User: The target is an ELMO domain-containing protein from Mesangiospermae, and the binder is an antibody Fv.
Target sequence: MFLCIITESFQRLLNKQDGHRAEWEYPFAVAGINISFMLTQMLDLKAGYPSSLSGICFLQLLEDDEMAFDNLFCVAFQMMDAQWLAKRATYMEFNDVLKSTRMELELELALEGISSVKDLPAYNLLR
Starting binder, heavy then light chain, each numbered sequentially: VH: EVQLQESGPSLVKPSQTLSLTCSVTGDSITNRSSNWIRKFPGNKLEYMGYILTETLIYYSPSLKSRISITRDTSKNQHYLQLNSVTSEDTATYYCASGGRLNPMLLDYWGQGTTLTVSS VL: DIVMTQSHKFMSTSVGHRVSITCKASQDVGLFVAWYQQKPGQSPKLLIYWASRRFTGVPDRFTGSGSGTDFTLTISNVQSEDLADYFCQQNRYLPATFGGGTKLEIK

A model of the two together, with the target as the first chain:
Amino acid sequence: MFLCIITESFQRLLNKQDGHRAEWEYPFAVAGINISFMLTQMLDLKAGYPSSLSGICFLQLLEDDEMAFDNLFCVAFQMMDAQWLAKRATYMEFNDVLKSTRMELELELALEGISSVKDLPAYNLLR
Amino acid sequence: EVQLQESGPSLVKPSQTLSLTCSVTGDSITNRSSNWIRKFPGNKLEYMGYILTETLIYYSPSLKSRISITRDTSKNQHYLQLNSVTSEDTATYYCASGGRLNPMLLDYWGQGTTLTVSS
Amino acid sequence: DIVMTQSHKFMSTSVGHRVSITCKASQDVGLFVAWYQQKPGQSPKLLIYWASRRFTGVPDRFTGSGSGTDFTLTISNVQSEDLADYFCQQNRYLPATFGGGTKLEIK
Repeated sequence: MFLCIITESFQRLLNKQDGHRAEWEYPFAVAGINISFMLTQMLDLKAGYPSSLSGICFLQLLEDDEMAFDNLFCVAFQMMDAQWLAKRATYMEFNDVLKSTRMELELELALEGISSVKDLPAYNLLR
Repeated sequence: EVQLQESGPSLVKPSQTLSLTCSVTGDSITNRSSNWIRKFPGNKLEYMGYILTETLIYYSPSLKSRISITRDTSKNQHYLQLNSVTSEDTATYYCASGGRLNPMLLDYWGQGTTLTVSS
Repeated sequence: DIVMTQSHKFMSTSVGHRVSITCKASQDVGLFVAWYQQKPGQSPKLLIYWASRRFTGVPDRFTGSGSGTDFTLTISNVQSEDLADYFCQQNRYLPATFGGGTKLEIK
């Protein structure tokens, strides 16, 4: 359900963009693969115990929500879309937007009072 | 306001186990991270580890074989054990508190307790 | 482990002056740097987090800046009570690591 909602919102934003800018429309599957890879690296899920702050935060969220990764993926996708639009990014800026998305997500995960993915400020992008 | 106070011995013999208690007031330790840090002679700070829950505990690699951090939420206390101490463990020991999702950002510290390891 | 380097162990200034204390990380720690103040005979106190955010109750003469590997704590209009050791800390990765400290002396 969340993935369908986020996908629809993302597609609507891309489809509403004016074509007069030199914008690069992003294949949904390519964006999804890159966000999934970014999250795997950020959370350091390959190790028995993560060595990153974001990984520690995620383990706490996962204890109370088996869908924590899926929800976080959806939030990250919407964050990337929002930053893409705000920067009026082109294909040359893809990695820059991905890095900026990672940093903003790491900062939100470290906020006081976060007890679920729904508490992240960027979660409001899904509505 | 969160307040922390360390208690325990000031002198321990080599090879013995150091045991310290941190008593916390002003918030429940279940809402916070519980951390131990030490300051060596010469002014160097070393992060030792934290407990967030009984299943989310971290120990610095240099101490991992000797350190144990536990807590008692009913007493609002957490504890440090350091086994097999040597003179190199002589330091001022601090307990400190952080947020659950930023556990190593240490917004409240205890007064510190100086431990000397000597025969 | 990430090494945090404070190149100046001692700095001296006068009341009313401005001083900047630097800290360099051995690798990219983003914005996850904190600054602590430890006055003589006291425990450390948090001043700055996320490189530039002041903790509650910290005077606005304390400012932090930097990202990635290079970080600066600036104290404007230095006061006599600012006599202390200042430590940077990265907390993006485990274990959190501290700089060696900079002792600020007030003439």
Every structure and outcome discussed here is a computed prediction, not a laboratory measurement. The first substitution is heavy N102T, in CDR-H3. In the template, heavy Asn102 makes only slight contact with the target's Leu53 and Ala110. Is the N102T variant predicted to bind the target more strongly?

Reply: No, it is predicted to bind far more weakly, so the template stays as it is. The model finds no placement for Thr102 that it trusts, so no new contacts can be read. Both side chains are small and polar, and the old contacts are too slight to explain so large a drop.

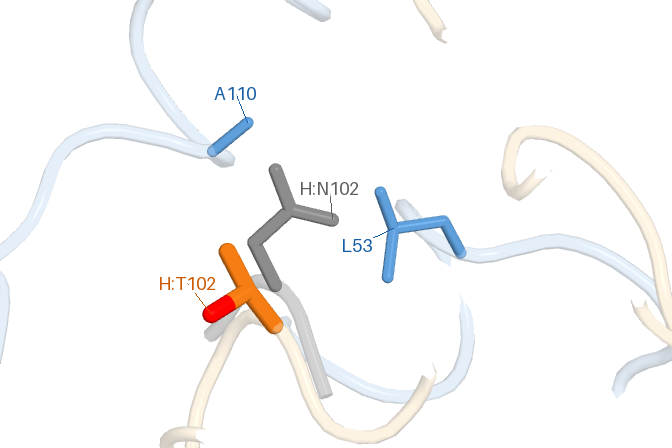
Close-up of heavy N102T near the target's Leu53 and Ala110, with the old side chain in gray, the new one in orange and the target's residues in blue. Each close-up shows one of several predicted models, with close polar atoms joined by dashes; the text goes by what most predictions agree on, which may be fewer bonds.

User: Next, two substitutions together: heavy Y50R in CDR-H2 and light L31F in CDR-L1. Heavy Tyr50 hydrogen-bonds to the target's Tyr49 and lies against its Ile56, while light Leu31 rests on the target's Leu107. Y50R plus L31F: keep or toss, binding-wise?

Reply: Toss; predicted binding is far worse, and the template is unchanged. Neither new residue settles into a reliable position. Arg puts a charge where Tyr had lain against greasy Ile56, which may hurt, but the two changes were made together, so the loss can't be pinned on either.

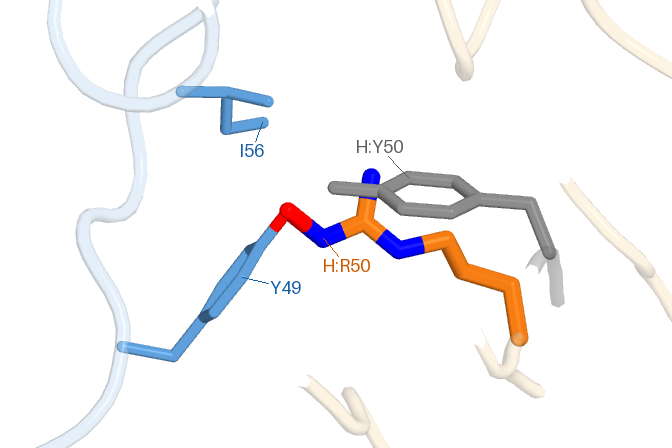
Close-up of heavy Y50R near the target's Tyr49 and Ile56.

User: Now light N91D, in CDR-L3. Light Asn91 only grazes the target's Leu53. What is the net effect on binding when the template is altered to give this variant?

Reply: No net effect is predicted, and the template keeps Asn91. Asp91 has the same marginal contact with Leu53. A residue that touches so little of the target probably has little say in binding, even when it gains a negative charge.

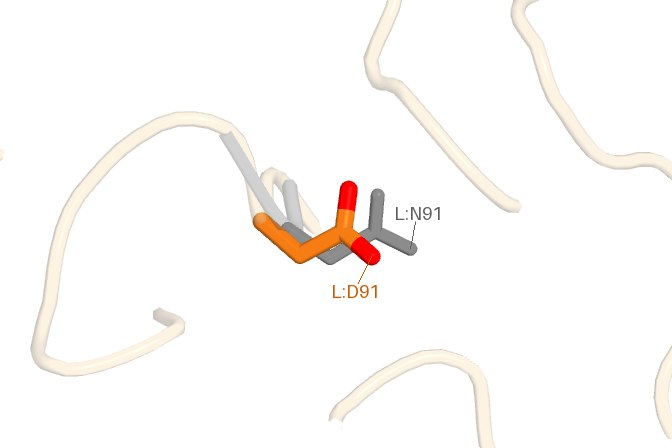
Close-up of light N91D, where no target residue is close enough to be drawn.

User: One position along is light R92K. Light Arg92 forms a salt bridge with the target's Glu106 and a backbone-to-backbone hydrogen bond with Leu53, though it also sits near the like-charged Arg102. Weaker or stronger: the binder with R92K?

Reply: Much weaker, according to the prediction, so Arg92 stays in the template. The model can't place Lys92 with confidence. Lys keeps the positive charge, so charge alone doesn't account for the loss. Arg has a larger charged group with more capacity for hydrogen bonds, which may be what this spot needs.

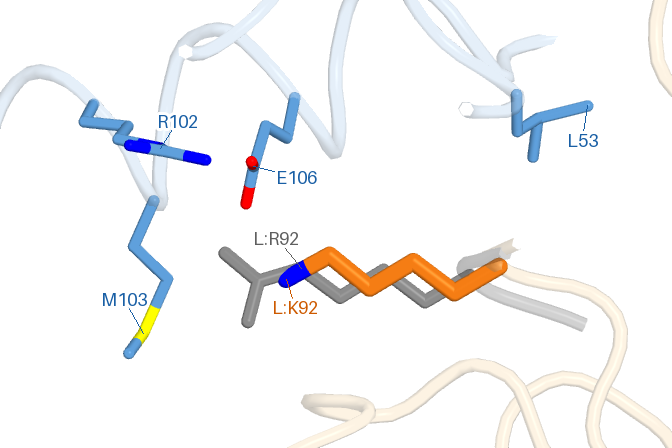
Close-up of light R92K near the target's Leu53, Arg102, Met103 and Glu106.

User: Back to CDR-H2 for heavy I57L. Heavy Ile57 has only a faint contact with the target's Tyr49. Is the I57L variant predicted to bind more strongly?

Reply: No, it appears comparable, and Ile57 stays. In the model, the backbone of Leu57 gains a hydrogen bond to Tyr49, yet the prediction doesn't improve. The two side chains are equally greasy and similar in size, which fits a neutral result.

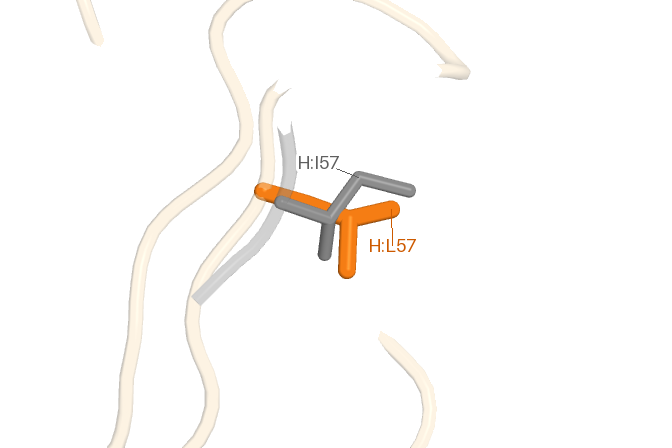
Close-up of heavy I57L, where no target residue is close enough to be drawn.

User: Then light F32L, in CDR-L1. Light Phe32 lies against the target's Leu53, Glu106 and Leu107. Keep or toss?

Reply: Toss; binding is predicted to be far worse, and the template keeps Phe32. No trustworthy position emerges for Leu32. It loses the aromatic ring but is still greasy, so the contacts alone don't explain why the drop is so large.

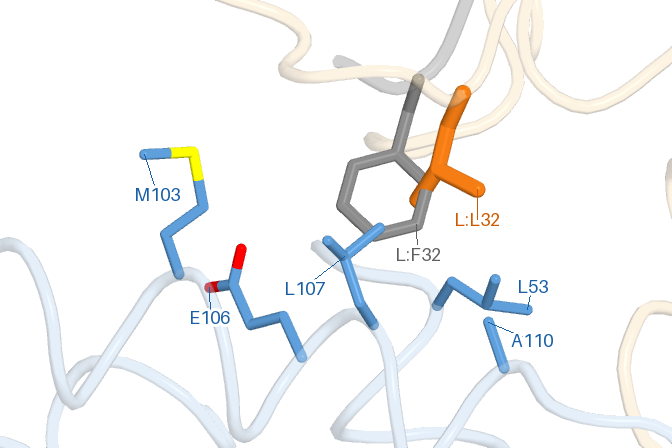
Close-up of light F32L near the target's Leu53, Met103, Glu106, Leu107 and Ala110.

User: Another pair, both in CDR-H2: heavy Y50G and heavy L52I. Tyr50 has the contacts with the target's Tyr49 and Ile56 described earlier, and Leu52 lightly touches Ile56 and Gln60. What is the net effect on binding of making both changes?

Reply: A net gain is predicted, so both substitutions carry forward into the template. Gly50 has no steady contact with the target, while Ile52 now rests on Ile56. Nearby, heavy Leu56 also reaches Ile56, heavy Met104 reaches Leu53 and light Leu31 reaches Met103. In exchange, heavy Tyr58 leaves Tyr49 and heavy Arg100 loses its hydrogen bonds to Gln60. Extra greasy contact may outweigh those losses, but the pair was never separated, so neither change earns the credit alone.

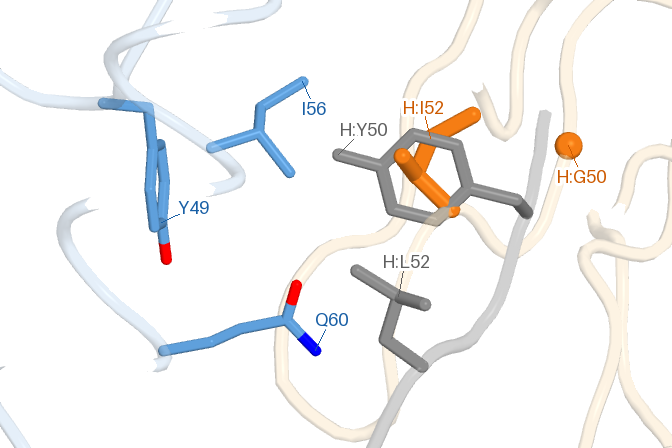
Close-up of heavy Y50G and L52I near the target's Tyr49, Ile56 and Gln60.

User: On that updated template comes heavy P103V, in CDR-H3. Pro103 is only in slight contact with the target's Leu53. Weaker or stronger?

Reply: Stronger, by prediction, and Val103 joins the template. Val103 lightly touches both Leu53 and Ile56. Elsewhere, heavy Thr55 gains a hydrogen bond to Glu63, and heavy Tyr58 regains contact with Tyr49. Val is greasy and suits those neighbors, but its own contacts are slight, so they explain the gain only in part.

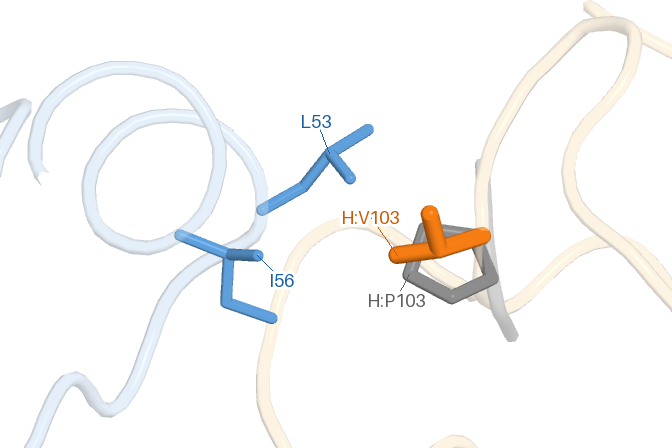
Close-up of heavy P103V near the target's Leu53 and Ile56.

User: Light position 32 again, this time F32I. In the current template, Phe32 lies against the target's Leu53, Met103, Glu106 and Leu107. Is this variant predicted to bind more strongly?

Reply: No, it appears to bind more weakly, so Phe32 remains. Ile32 keeps Leu53 and Glu106 but gives up Met103 and Leu107. Those losses may contribute, though contacts also shift elsewhere, including the loss of the hydrogen bond from heavy Thr55 to Glu63, so the cause is uncertain.

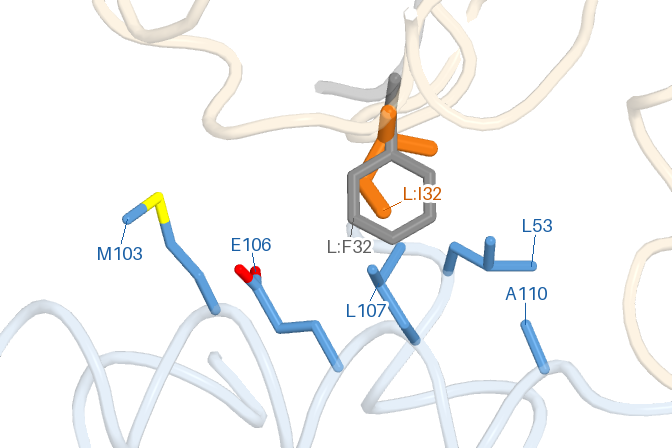
Close-up of light F32I near the target's Leu53, Met103, Glu106, Leu107 and Ala110.

User: Heavy L101R, in CDR-H3, swaps a greasy side chain for a charged one. In the current template, Leu101 has just light contact with the target's Ala110 and Glu112. Keep or toss?

Reply: Keep; predicted binding improves, and Arg101 enters the template. Its side chain hydrogen-bonds to Gln60 and to the backbones of Cys57 and Leu109, and its own backbone bonds to Glu112. It also lies against Cys57, Leu61, Ala110, Leu111, Glu112 and Ile114. The backbone of heavy Arg100 now bonds to Gln60 and Glu112 as well. A long, positively charged side chain can both hydrogen-bond and sit well near acidic Glu112, which Leu cannot do; that is the likely reason.

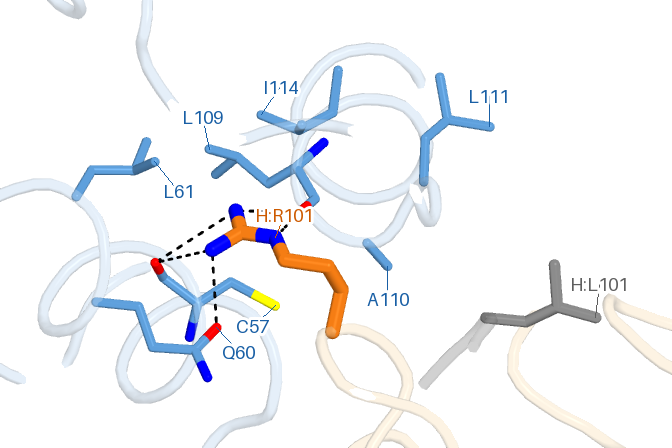
Close-up of heavy L101R, with the old binder laid onto the new pose, near the target's Cys57, Gln60, Leu61, Leu109, Ala110, Leu111 and Ile114.

User: With Arg101 in place, consider light Y93F, in CDR-L3. Light Tyr93 rests on the target's Ser52. What is the net effect?

Reply: No net effect is predicted, and Tyr93 stays. Phe93 rests on Ser52 just as Tyr did. The aromatic ring is kept and only the hydroxyl goes, so that hydroxyl probably adds little here.

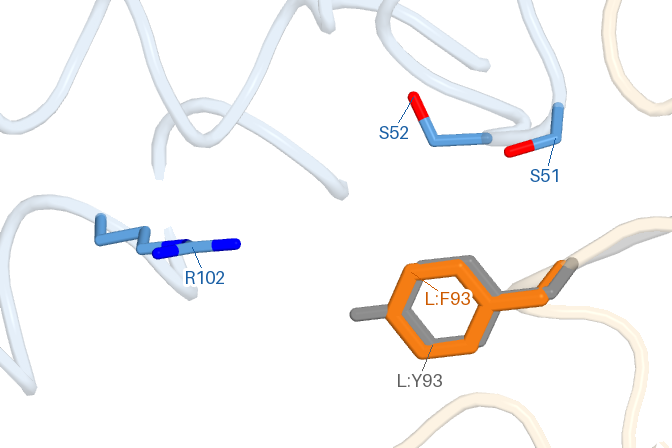
Close-up of light Y93F near the target's Ser51, Ser52 and Arg102.

User: Heavy position 102 returns with N102M. In this template, the backbone of Asn102 hydrogen-bonds to the target's Glu112. Weaker or stronger?

Reply: Neither; predicted binding is about the same, and Asn102 stays. Met102 keeps the backbone bond and adds greasy contact with Leu53 and Ala110. That extra contact brings no predicted gain, and the contacts don't show why.

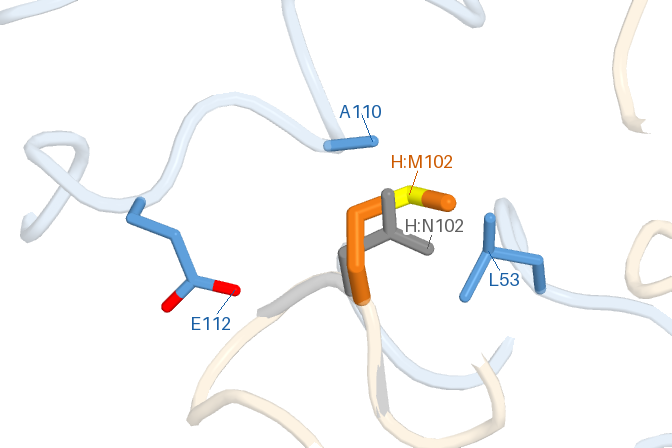
Close-up of heavy N102M near the target's Leu53, Ala110 and Glu112.

User: Light F32L can be retried on this improved template, where Phe32 touches the target's Leu53, Glu106 and Leu107. Is the variant predicted to bind more strongly this time?

Reply: No, it appears comparable, and the template keeps Phe32. Leu32 holds on to Leu53 and Glu106 but loses Leu107. The same substitution looked far worse on the starting design, so its cost seems to depend on the rest of the interface. Perhaps the stronger heavy-chain contacts now compensate.

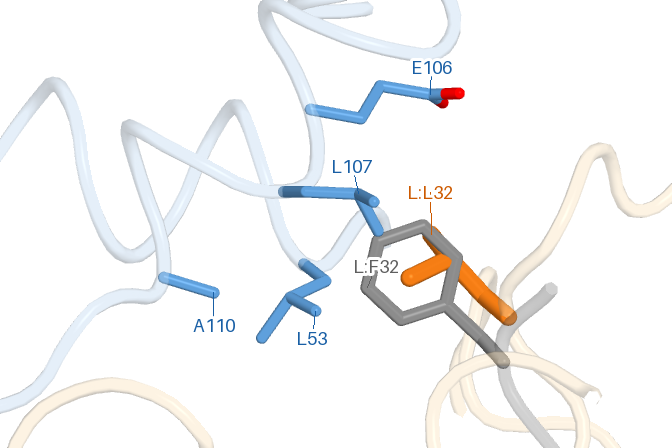
Close-up of light F32L in the later template, near the target's Leu53, Glu106, Leu107 and Ala110.

User: Next is heavy V103F. Val103 now lies against the target's Ile56. Keep or toss?

Reply: Either; binding is predicted to be unaffected, so Val103 stays. Phe103 reaches both Leu53 and Ile56, but heavy Leu56 loses Tyr49 and Ile56, and heavy Met104 loses Leu53. The larger ring may simply trade its own contacts for its neighbors'.

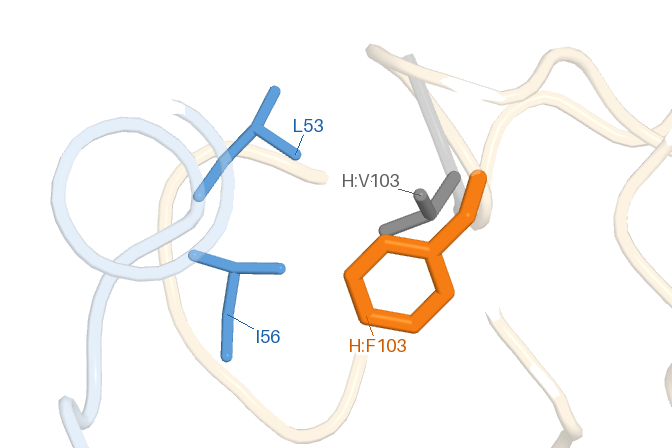
Close-up of heavy V103F near the target's Leu53 and Ile56.

User: And light N91S, at the position where Asn91 just grazes the target's Leu53? What is the net effect?

Reply: No net effect is predicted, and Asn91 stays. Ser91 makes the same marginal contact. As with Asp, a small polar residue at the edge appears to change little.

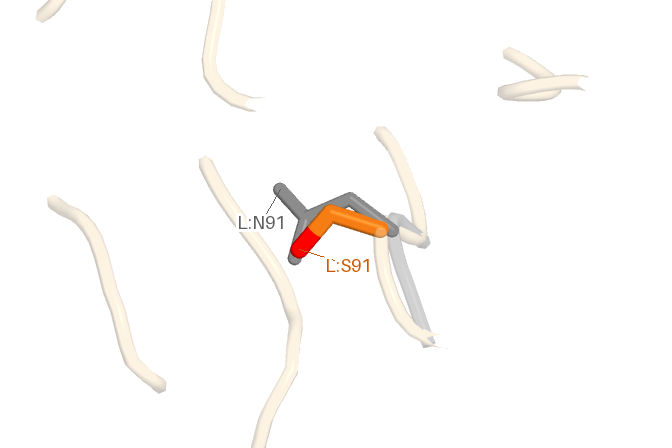
Close-up of light N91S, where no target residue is close enough to be drawn.

User: Which design is best overall, and what does this target want from a binder?

Reply: The best is the template carrying heavy Y50G, L52I, L101R and P103V, with the light chain unchanged. It is predicted to bind far better than the starting design.
Final binder, heavy then light chain: VH: EVQLQESGPSLVKPSQTLSLTCSVTGDSITNRSSNWIRKFPGNKLEYMGGIITETLIYYSPSLKSRISITRDTSKNQHYLQLNSVTSEDTATYYCASGGRRNVMLLDYWGQGTTLTVSS VL: DIVMTQSHKFMSTSVGHRVSITCKASQDVGLFVAWYQQKPGQSPKLLIYWASRRFTGVPDRFTGSGSGTDFTLTISNVQSEDLADYFCQQNRYLPATFGGGTKLEIK

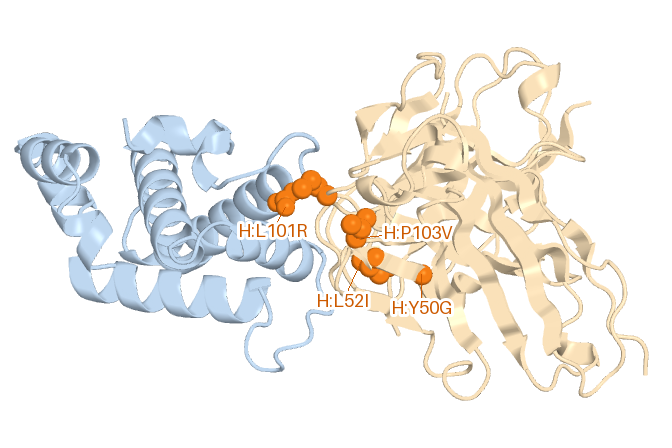
The whole final complex, with the target in pale blue, the binder in pale orange and the side chains that differ from the start as orange spheres.

The predictions favor a long, positively charged residue at heavy 101, where Arg reaches Gln60, the backbones of Cys57 and Leu109, and the surface around Glu112. Around the target's Leu53 and Ile56, they favor greasy side chains: Ile at heavy 52, Leu at 56, Val at 103 and Met at 104. The case for Ile52 rests on a paired change with Gly50, so it is less certain, and Phe at 103 does no better than Val.

On the light chain, Arg92 looks hard to replace, since even Lys is predicted to be costly. Phe32 is the safest choice at its position: Ile is worse, and Leu is tolerated only in the improved template. Trp50 and Leu31 add greasy contact near Leu107 and Met103, and an aromatic residue suits position 93.

The predictions advise against Thr at heavy 102, at least in the starting design, and against combining heavy Arg50 with light Phe31, though which of those two does the harm is unknown. Light 91 and heavy 57 tolerate the changes tried, so they offer little to gain.